User: The target is a DUF960 domain-containing protein from Streptococcus: MRELYSLEKKWIKLMLKADFKGKKIITEQLSNAYVVSEEIARGFASIKLGTFTRIRYPFPERVPITMLVYIDDFKGYRPIEFLLHVVDGYVDELEIFDAAGFDIEDYSSIPLDNIKYQT
The starting binder is a nanobody: QLQLVESGGGLVQAGGSLRLSCTASGSAYYMGWFRQGPGKEREFVASILVEYGRTYYVDSVKGRFTISRDNAKNTLYLQMNSLKSEDTAVYYCAAHVLGGSSLWGHWGKGTRVTVSS

Folding the sequences together gives this model.
Amino acid sequence: MRELYSLEKKWIKLMLKADFKGKKIITEQLSNAYVVSEEIARGFASIKLGTFTRIRYPFPERVPITMLVYIDDFKGYRPIEFLLHVVDGYVDELEIFDAAGFDIEDYSSIPLDNIKYQT
Amino acid sequence: QLQLVESGGGLVQAGGSLRLSCTASGSAYYMGWFRQGPGKEREFVASILVEYGRTYYVDSVKGRFTISRDNAKNTLYLQMNSLKSEDTAVYYCAAHVLGGSSLWGHWGKGTRVTVSS
Repeated sequence: MRELYSLEKKWIKLMLKADFKGKKIITEQLSNAYVVSEEIARGFASIKLGTFTRIRYPFPERVPITMLVYIDDFKGYRPIEFLLHVVDGYVDELEIFDAAGFDIEDYSSIPLDNIKYQT
Repeated sequence: QLQLVESGGGLVQAGGSLRLSCTASGSAYYMGWFRQGPGKEREFVASILVEYGRTYYVDSVKGRFTISRDNAKNTLYLQMNSLKSEDTAVYYCAAHVLGGSSLWGHWGKGTRVTVSS
């Protein structure tokens, strides 16, 4: 169990710029979040989250917000997707992957200057 | 467990066309096509975001291949036009189901495509 790294907090802050159903509750849960475990692989990242917040997200969406970080390199124009999973009413996982299935060599190098949201 | 069954592979002459199908037993977040040529590693070909229809392609197939889905039949397609000998491969249908332990956690057994010169 650990605190979120500053990069993870930056990603979450950017995701919370979107407008989506239940954002206030999710923001509260994420303000008290911690990391339970992580798998950071070249093909994807899974950062399992917990929260000390007792206020349940009441809607059915498993992924209420996806951040799409568009990159344009020799492999083409495509997003790196950041999915916030909510399970049993609580933030559960930040999942990160390249939409075209390519490896991500260095997650800290993902350029954060072309962002769109899917709600 | 989600099951994926490919069909439509075969022998085709260069410049020809072929349409692959993949029937899924359930829902997925992304579905995609991968391929493995003789002596090569498996590579990404195309994917589709199931709910929204957004598609992605490896550059070598852009303009020649089209991924699509029939939601009513829960069937994924790959229309392959202007086929080249380098497209010879076993083509695999794959799916990303949210909450799994890997990105592409579900795979079909594959269908063989041979492009003769």
Where do they meet?

Advisor: The nanobody covers several target strands and their adjoining loops. There, the target's hydrophobic Phe44, Leu83 and Phe97 accompany acidic Glu81, polar Gln118 and a loop around Ala99. The binder contacts this surface with all three CDR loops and some framework residues. Numbering runs sequentially along each chain, without an antibody scheme. Every structure and effect here is computed, and none is confirmed by experiment.

User: Call the best design so far the baseline. What does the binder substitution p.Leu103Ala do?

Advisor: Computed binding goes up, and this design becomes the baseline. In CDR3, alanine rests against target Phe44 and Phe97 just as leucine does. Binder Tyr29, Tyr30 and Phe44 gain packing against target Glu81, Ala99 and Phe102, respectively, although binder Tyr52 loses a hydrogen bond to the backbone of target Thr119. The smaller side chain may let the surfaces settle closer.

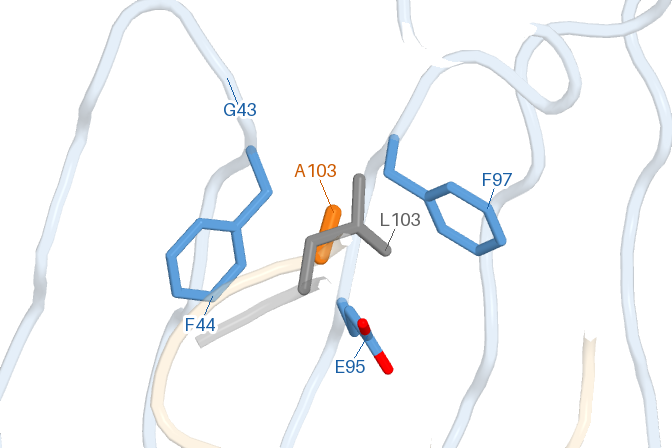
The p.Leu103Ala substitution, with the old side chain in gray, the new in orange, and target residues including Phe44 and Phe97 in blue. Throughout, dashed lines are the polar contacts of just the one model drawn; a bond that most other predictions lack is treated as absent in the text.

User: What about p.Gly99Arg?

Advisor: This design is expected to be a much weaker binder, so glycine stays. This CDR3 glycine only grazes target Arg62 and His85, and with arginine the model cannot place the binder reliably. Crowding, repulsion from target Arg62 or lost loop flexibility are all possible, but there are no dependable contacts to judge from.

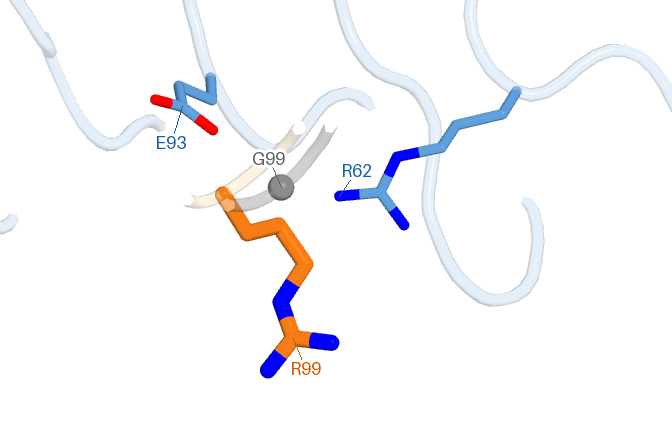
The site of p.Gly99Arg, with target Arg62 and Glu93.

User: How does p.Leu49Asn fare?

Advisor: Computed binding goes up sharply, and Asn49 joins the baseline. Both side chains at this CDR2 position merely brush target Gln118. The only gain is that binder Arg54 recovers its starting contact with target Leu68, which hardly explains so large an effect. A neutral amide may suit the polar surroundings better than leucine.

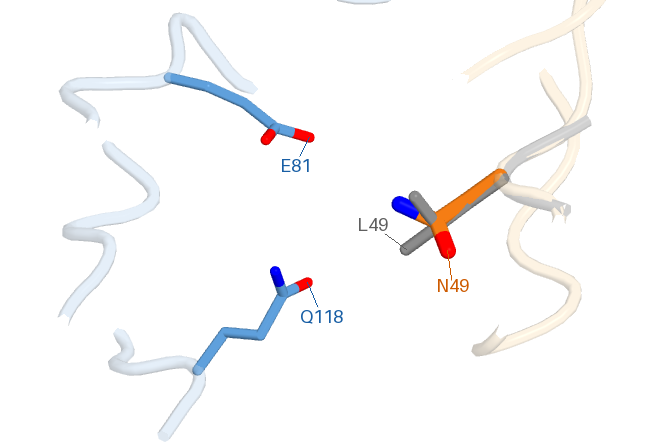
Target Glu81 and Gln118 drawn beside p.Leu49Asn.

User: And p.Asn49Phe together with p.Arg54Asp?

Advisor: Computed binding goes down steeply, and neither is kept. Phe49 packs against target Gln118, but Asp54 finds no stable partner. The CDR2 arginine it replaces lies against target Leu68, forms a salt bridge with Glu81 and hydrogen-bonds to Gln118. Binder Tyr29 and Tyr52 also lose contacts with target Gln118, as binder Tyr56 does with target Ala99. Reversing the charge near a glutamate probably hurts, though either substitution could contribute.

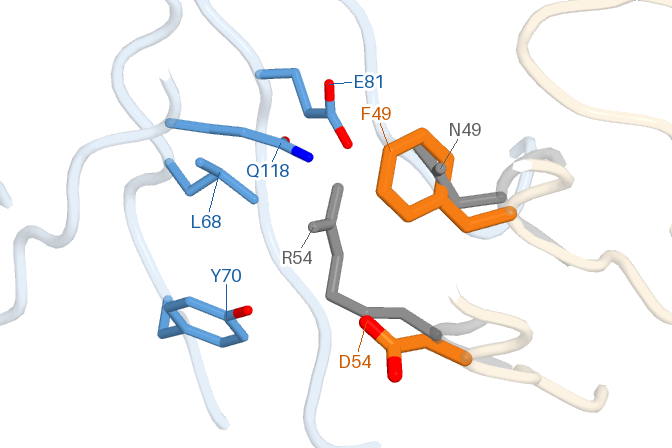
The pair p.Asn49Phe and p.Arg54Asp, with target Leu68, Tyr70, Glu81 and Gln118.

User: What happens with p.Arg54Tyr plus p.Ser101Gly?

Advisor: A weaker binder is expected, so the baseline stands. Tyr54 only skims target Tyr70 and Gln118, replacing none of arginine's interactions. In CDR3, Ser101 lightly touches target Glu39 and Phe44, and glycine retains only the latter contact. The missing salt bridge is a plausible cause, but this design does not separate the two substitutions.

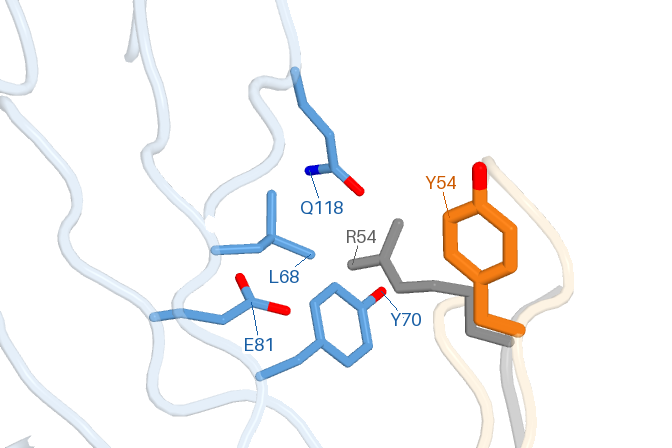
A view of p.Arg54Tyr among target Leu68, Tyr70, Glu81 and Gln118.

User: What is the effect of p.Asn49Asp?

Advisor: Computed binding goes down, and Asn49 remains. Aspartate is almost the same shape as asparagine, but where the amide just brushes target Gln118, it brings a negative charge near target Glu81. Binder Arg54 also loses its salt bridge to that glutamate and its packing on target Leu68. Charge therefore seems to matter more than size here.

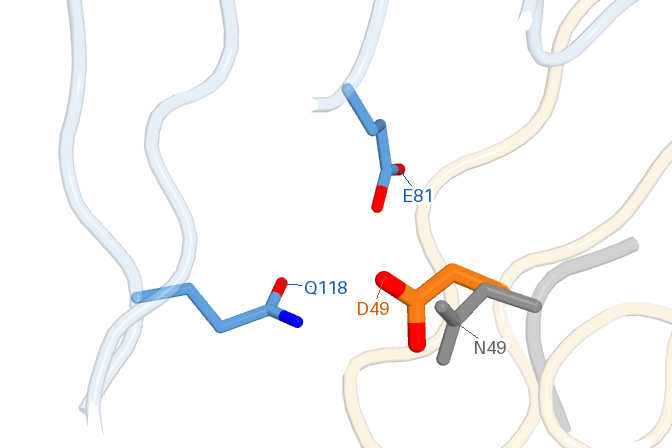
The p.Asn49Asp substitution, with target Glu81 and Gln118.

User: How about p.Tyr52Gly with p.Ala103Leu?

Advisor: The pair is expected to make a far weaker binder and is dropped. In the current baseline, Tyr52 of CDR2 lies against target Gln118 and again hydrogen-bonds to the Thr119 backbone, whereas glycine scarcely reaches Gln118. Leu103 meets the same two target phenylalanines as alanine. Meanwhile, binder Tyr29 loses its packing on target Glu81 and its hydrogen bond to Gln118, and binder Phe44 leaves target Phe102. Both the lost ring and the added bulk may play a part.

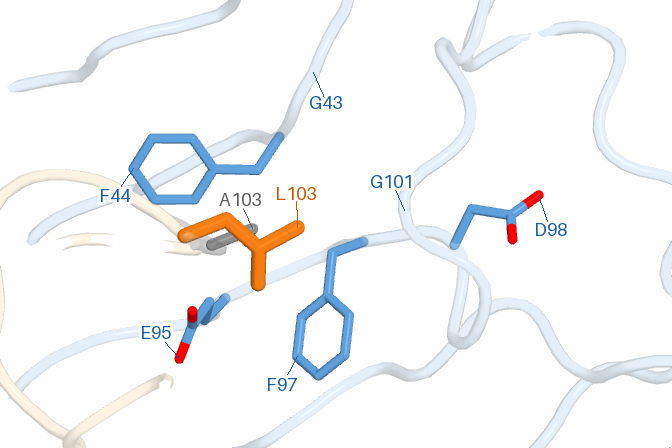
The p.Ala103Leu half of the pair, with target residues including Phe44, Glu95 and Phe97.

User: What does p.Arg54Asn give?

Advisor: Computed binding falls, so arginine stays. Asparagine makes only glancing contact with target Tyr70 and gives up the interactions with Leu68, Glu81 and Gln118. Polarity alone appears insufficient without arginine's reach and positive charge.

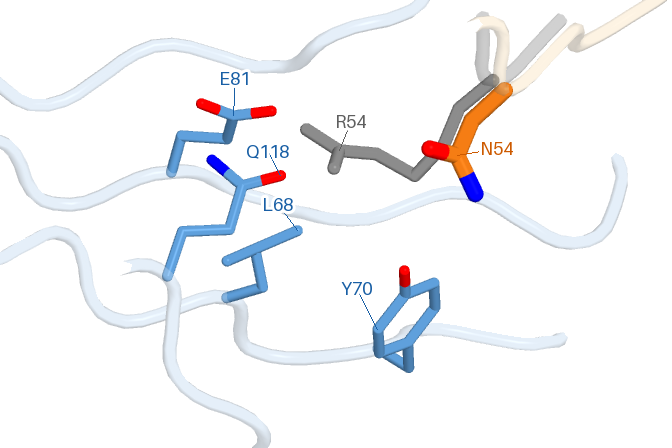
Target Leu68, Tyr70, Glu81 and Gln118 around p.Arg54Asn.

User: And p.Tyr56Asn?

Advisor: Computed binding is essentially unchanged, and the baseline keeps tyrosine. At the edge of CDR2, Tyr56 packs against target Arg78, Pro79 and Ala99, all of which asparagine hardly touches. That packing apparently adds little, so a visible contact need not be an important one.

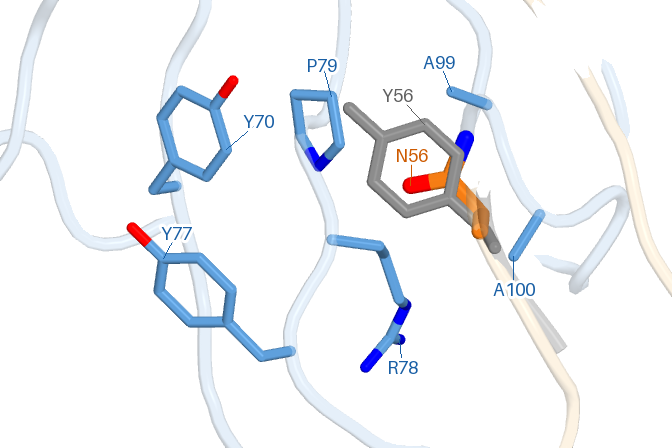
The p.Tyr56Asn substitution, with target residues including Arg78, Pro79 and Ala99.

User: What does p.Ala103Leu do by itself?

Advisor: It is expected to give a weaker binder, so Ala103 is retained. Both residues sit against target Phe44 and Phe97, and the contacts do not explain the difference. The drop is smaller than when p.Tyr52Gly accompanies it, which suggests that binder Tyr52 makes its own contribution.

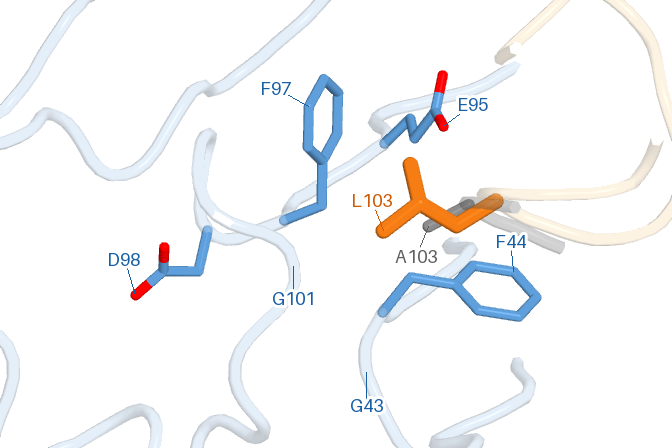
The single substitution p.Ala103Leu, with target residues including Gly43, Phe44 and Phe97.

User: How does p.Arg54Glu compare with the baseline?

Advisor: Computed binding goes down, and the substitution is not carried forward. Glutamate gains a hydrogen bond to target Tyr70 but loses arginine's contacts with Leu68, Glu81 and Gln118. Binder Tyr29 also stops hydrogen-bonding to target Gln118. The new bond seems too little to compensate, and a negative side chain cannot replace the salt bridge.

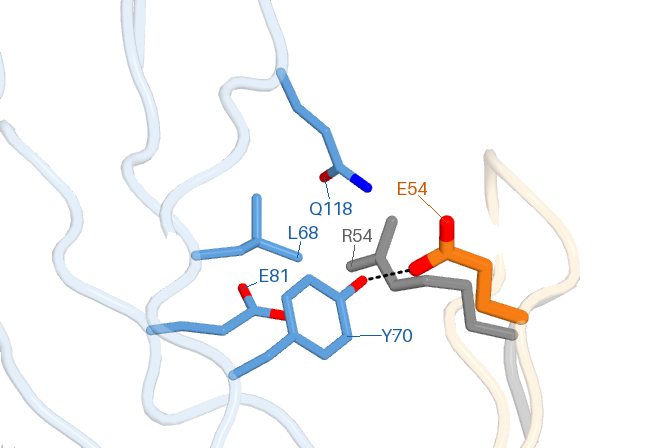
A close-up of p.Arg54Glu, with target Leu68, Tyr70, Glu81 and Gln118.

User: What about combining p.Tyr29Trp and p.Tyr30Arg?

Advisor: Computed binding goes down a long way, so both CDR1 tyrosines stay. Tyr29 hydrogen-bonds to target Glu81 and Gln118 and packs against Glu81, Leu83 and Phe97, while tryptophan keeps only Leu83. Tyr30 also hydrogen-bonds to target Glu81 and lies against Glu81, Phe97 and Ala99. Arginine keeps target Phe97 but bonds to the backbone of Asp98 and Ala99 instead. Binder Ala103 loses target Phe97 too. Removing both hydrogen bonds to Glu81 is a likely cost, though neither substitution can be singled out.

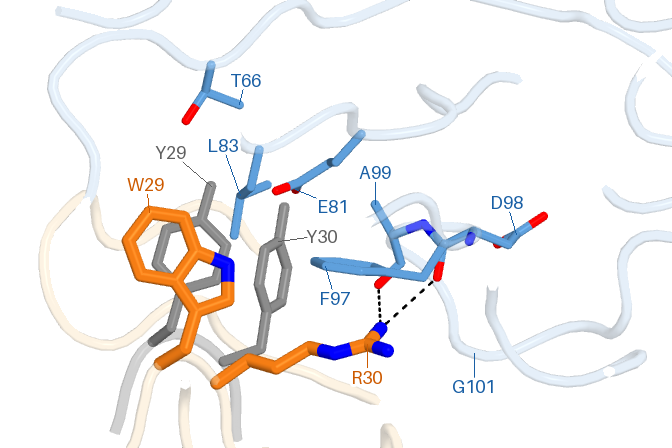
The pair p.Tyr29Trp and p.Tyr30Arg, with target residues including Glu81, Leu83, Phe97 and Ala99.

User: What comes of p.Arg54Thr?

Advisor: The design is expected to be a weaker binder, leaving the baseline as it is. Threonine holds no consistent contact with the target, probably because it is too short to reach arginine's partners. Binder Phe44 also loses its packing against target Phe102.

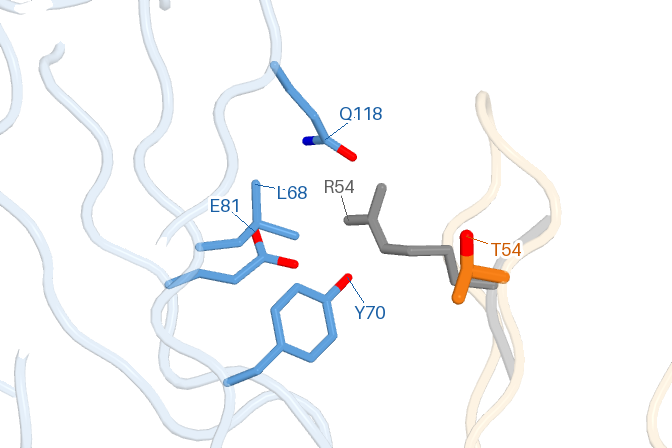
The site of p.Arg54Thr, with target Leu68, Tyr70, Glu81 and Gln118.

User: And p.Tyr29Phe?

Advisor: Computed binding drops, and tyrosine is kept. Phenylalanine still lies against target Leu83 and Phe97, but loses the hydrogen bonds to Glu81 and Gln118 along with the packing on Glu81. Since the two side chains differ only by a hydroxyl, that group appears to matter, linking the hydrophobic patch to its polar neighbors.

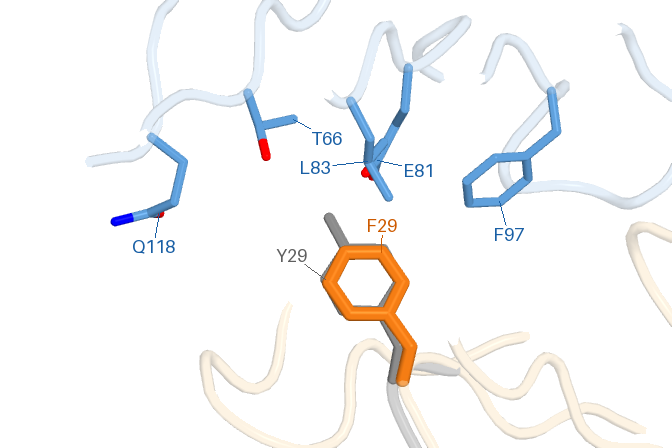
Target Thr66, Glu81, Leu83, Phe97 and Gln118 around p.Tyr29Phe.

User: How does p.Ala103Ile turn out?

Advisor: A weaker binder is predicted, so alanine stays. Isoleucine contacts target Phe44 and Phe97 just as alanine does, so no lost partner accounts for the result. With both leucine and isoleucine trailing alanine, limited space is a reasonable inference.

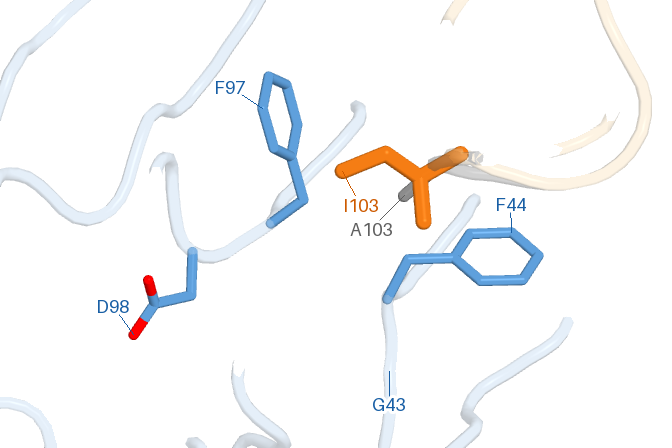
The p.Ala103Ile substitution, with target Gly43, Phe44, Phe97 and Asp98.

User: What do p.Ser101Thr and p.Trp104Tyr do together?

Advisor: This design is expected to be a stronger binder, and both substitutions enter the baseline. Ser101 grazes target Glu39 and Phe44, while threonine grazes only Phe44. Further along CDR3, Trp104 rests on target Gly101. Tyrosine preserves that contact, adds packing against target Ala99 and hydrogen-bonds to its backbone. A hydroxyl suits exposed loop backbone, but neither substitution appears alone, so the gain belongs to the pair.

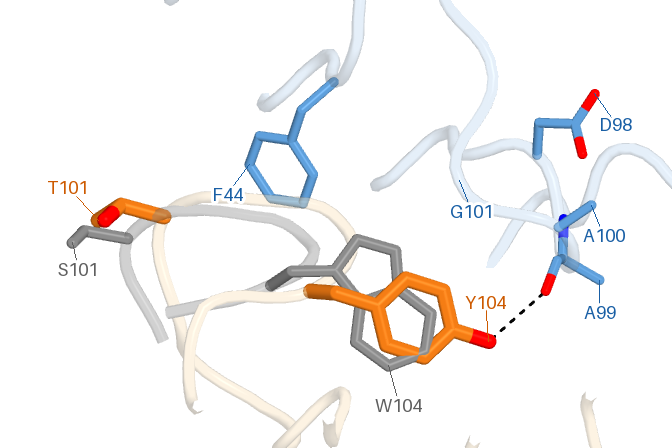
The pair p.Ser101Thr and p.Trp104Tyr, with target residues including Phe44, Ala99 and Gly101.

User: Which design is best overall?

Advisor: It is the one carrying p.Leu49Asn, p.Ser101Thr, p.Leu103Ala and p.Trp104Tyr. It is expected to be a much stronger binder than the start, and its interface is predicted with confidence.
Its sequence is: QLQLVESGGGLVQAGGSLRLSCTASGSAYYMGWFRQGPGKEREFVASINVEYGRTYYVDSVKGRFTISRDNAKNTLYLQMNSLKSEDTAVYYCAAHVLGGTSAYGHWGKGTRVTVSS

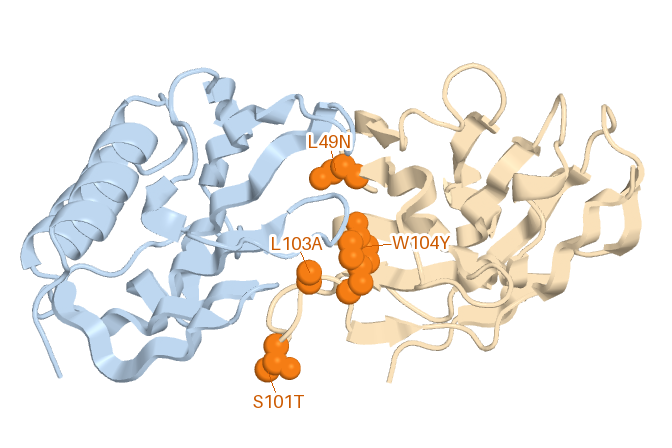
The whole final complex, with the target in pale blue, the binder in pale orange and side chains that differ from the start as orange spheres.

User: So what does this target want from a binder?

Advisor: The predictions favor polar partners for target Glu81 and Gln118, combined with aromatic packing over Leu83 and Phe97. On the binder, that means Tyr29 with its hydroxyl, probably supported by Tyr30 and Tyr52, and the long, positive Arg54, which outperforms every replacement tried. They also favor neutral, polar Asn49, small Ala103 against the target's phenylalanines, and Thr101 paired with Tyr104, whose side chain reaches the target's Ala99 loop. Binder position 56 accepts either tyrosine or asparagine.

They disfavor negative charge at binder positions 49 and 54, short or neutral replacements for Arg54, bulky aliphatic side chains at 103, and arginine in place of Gly99.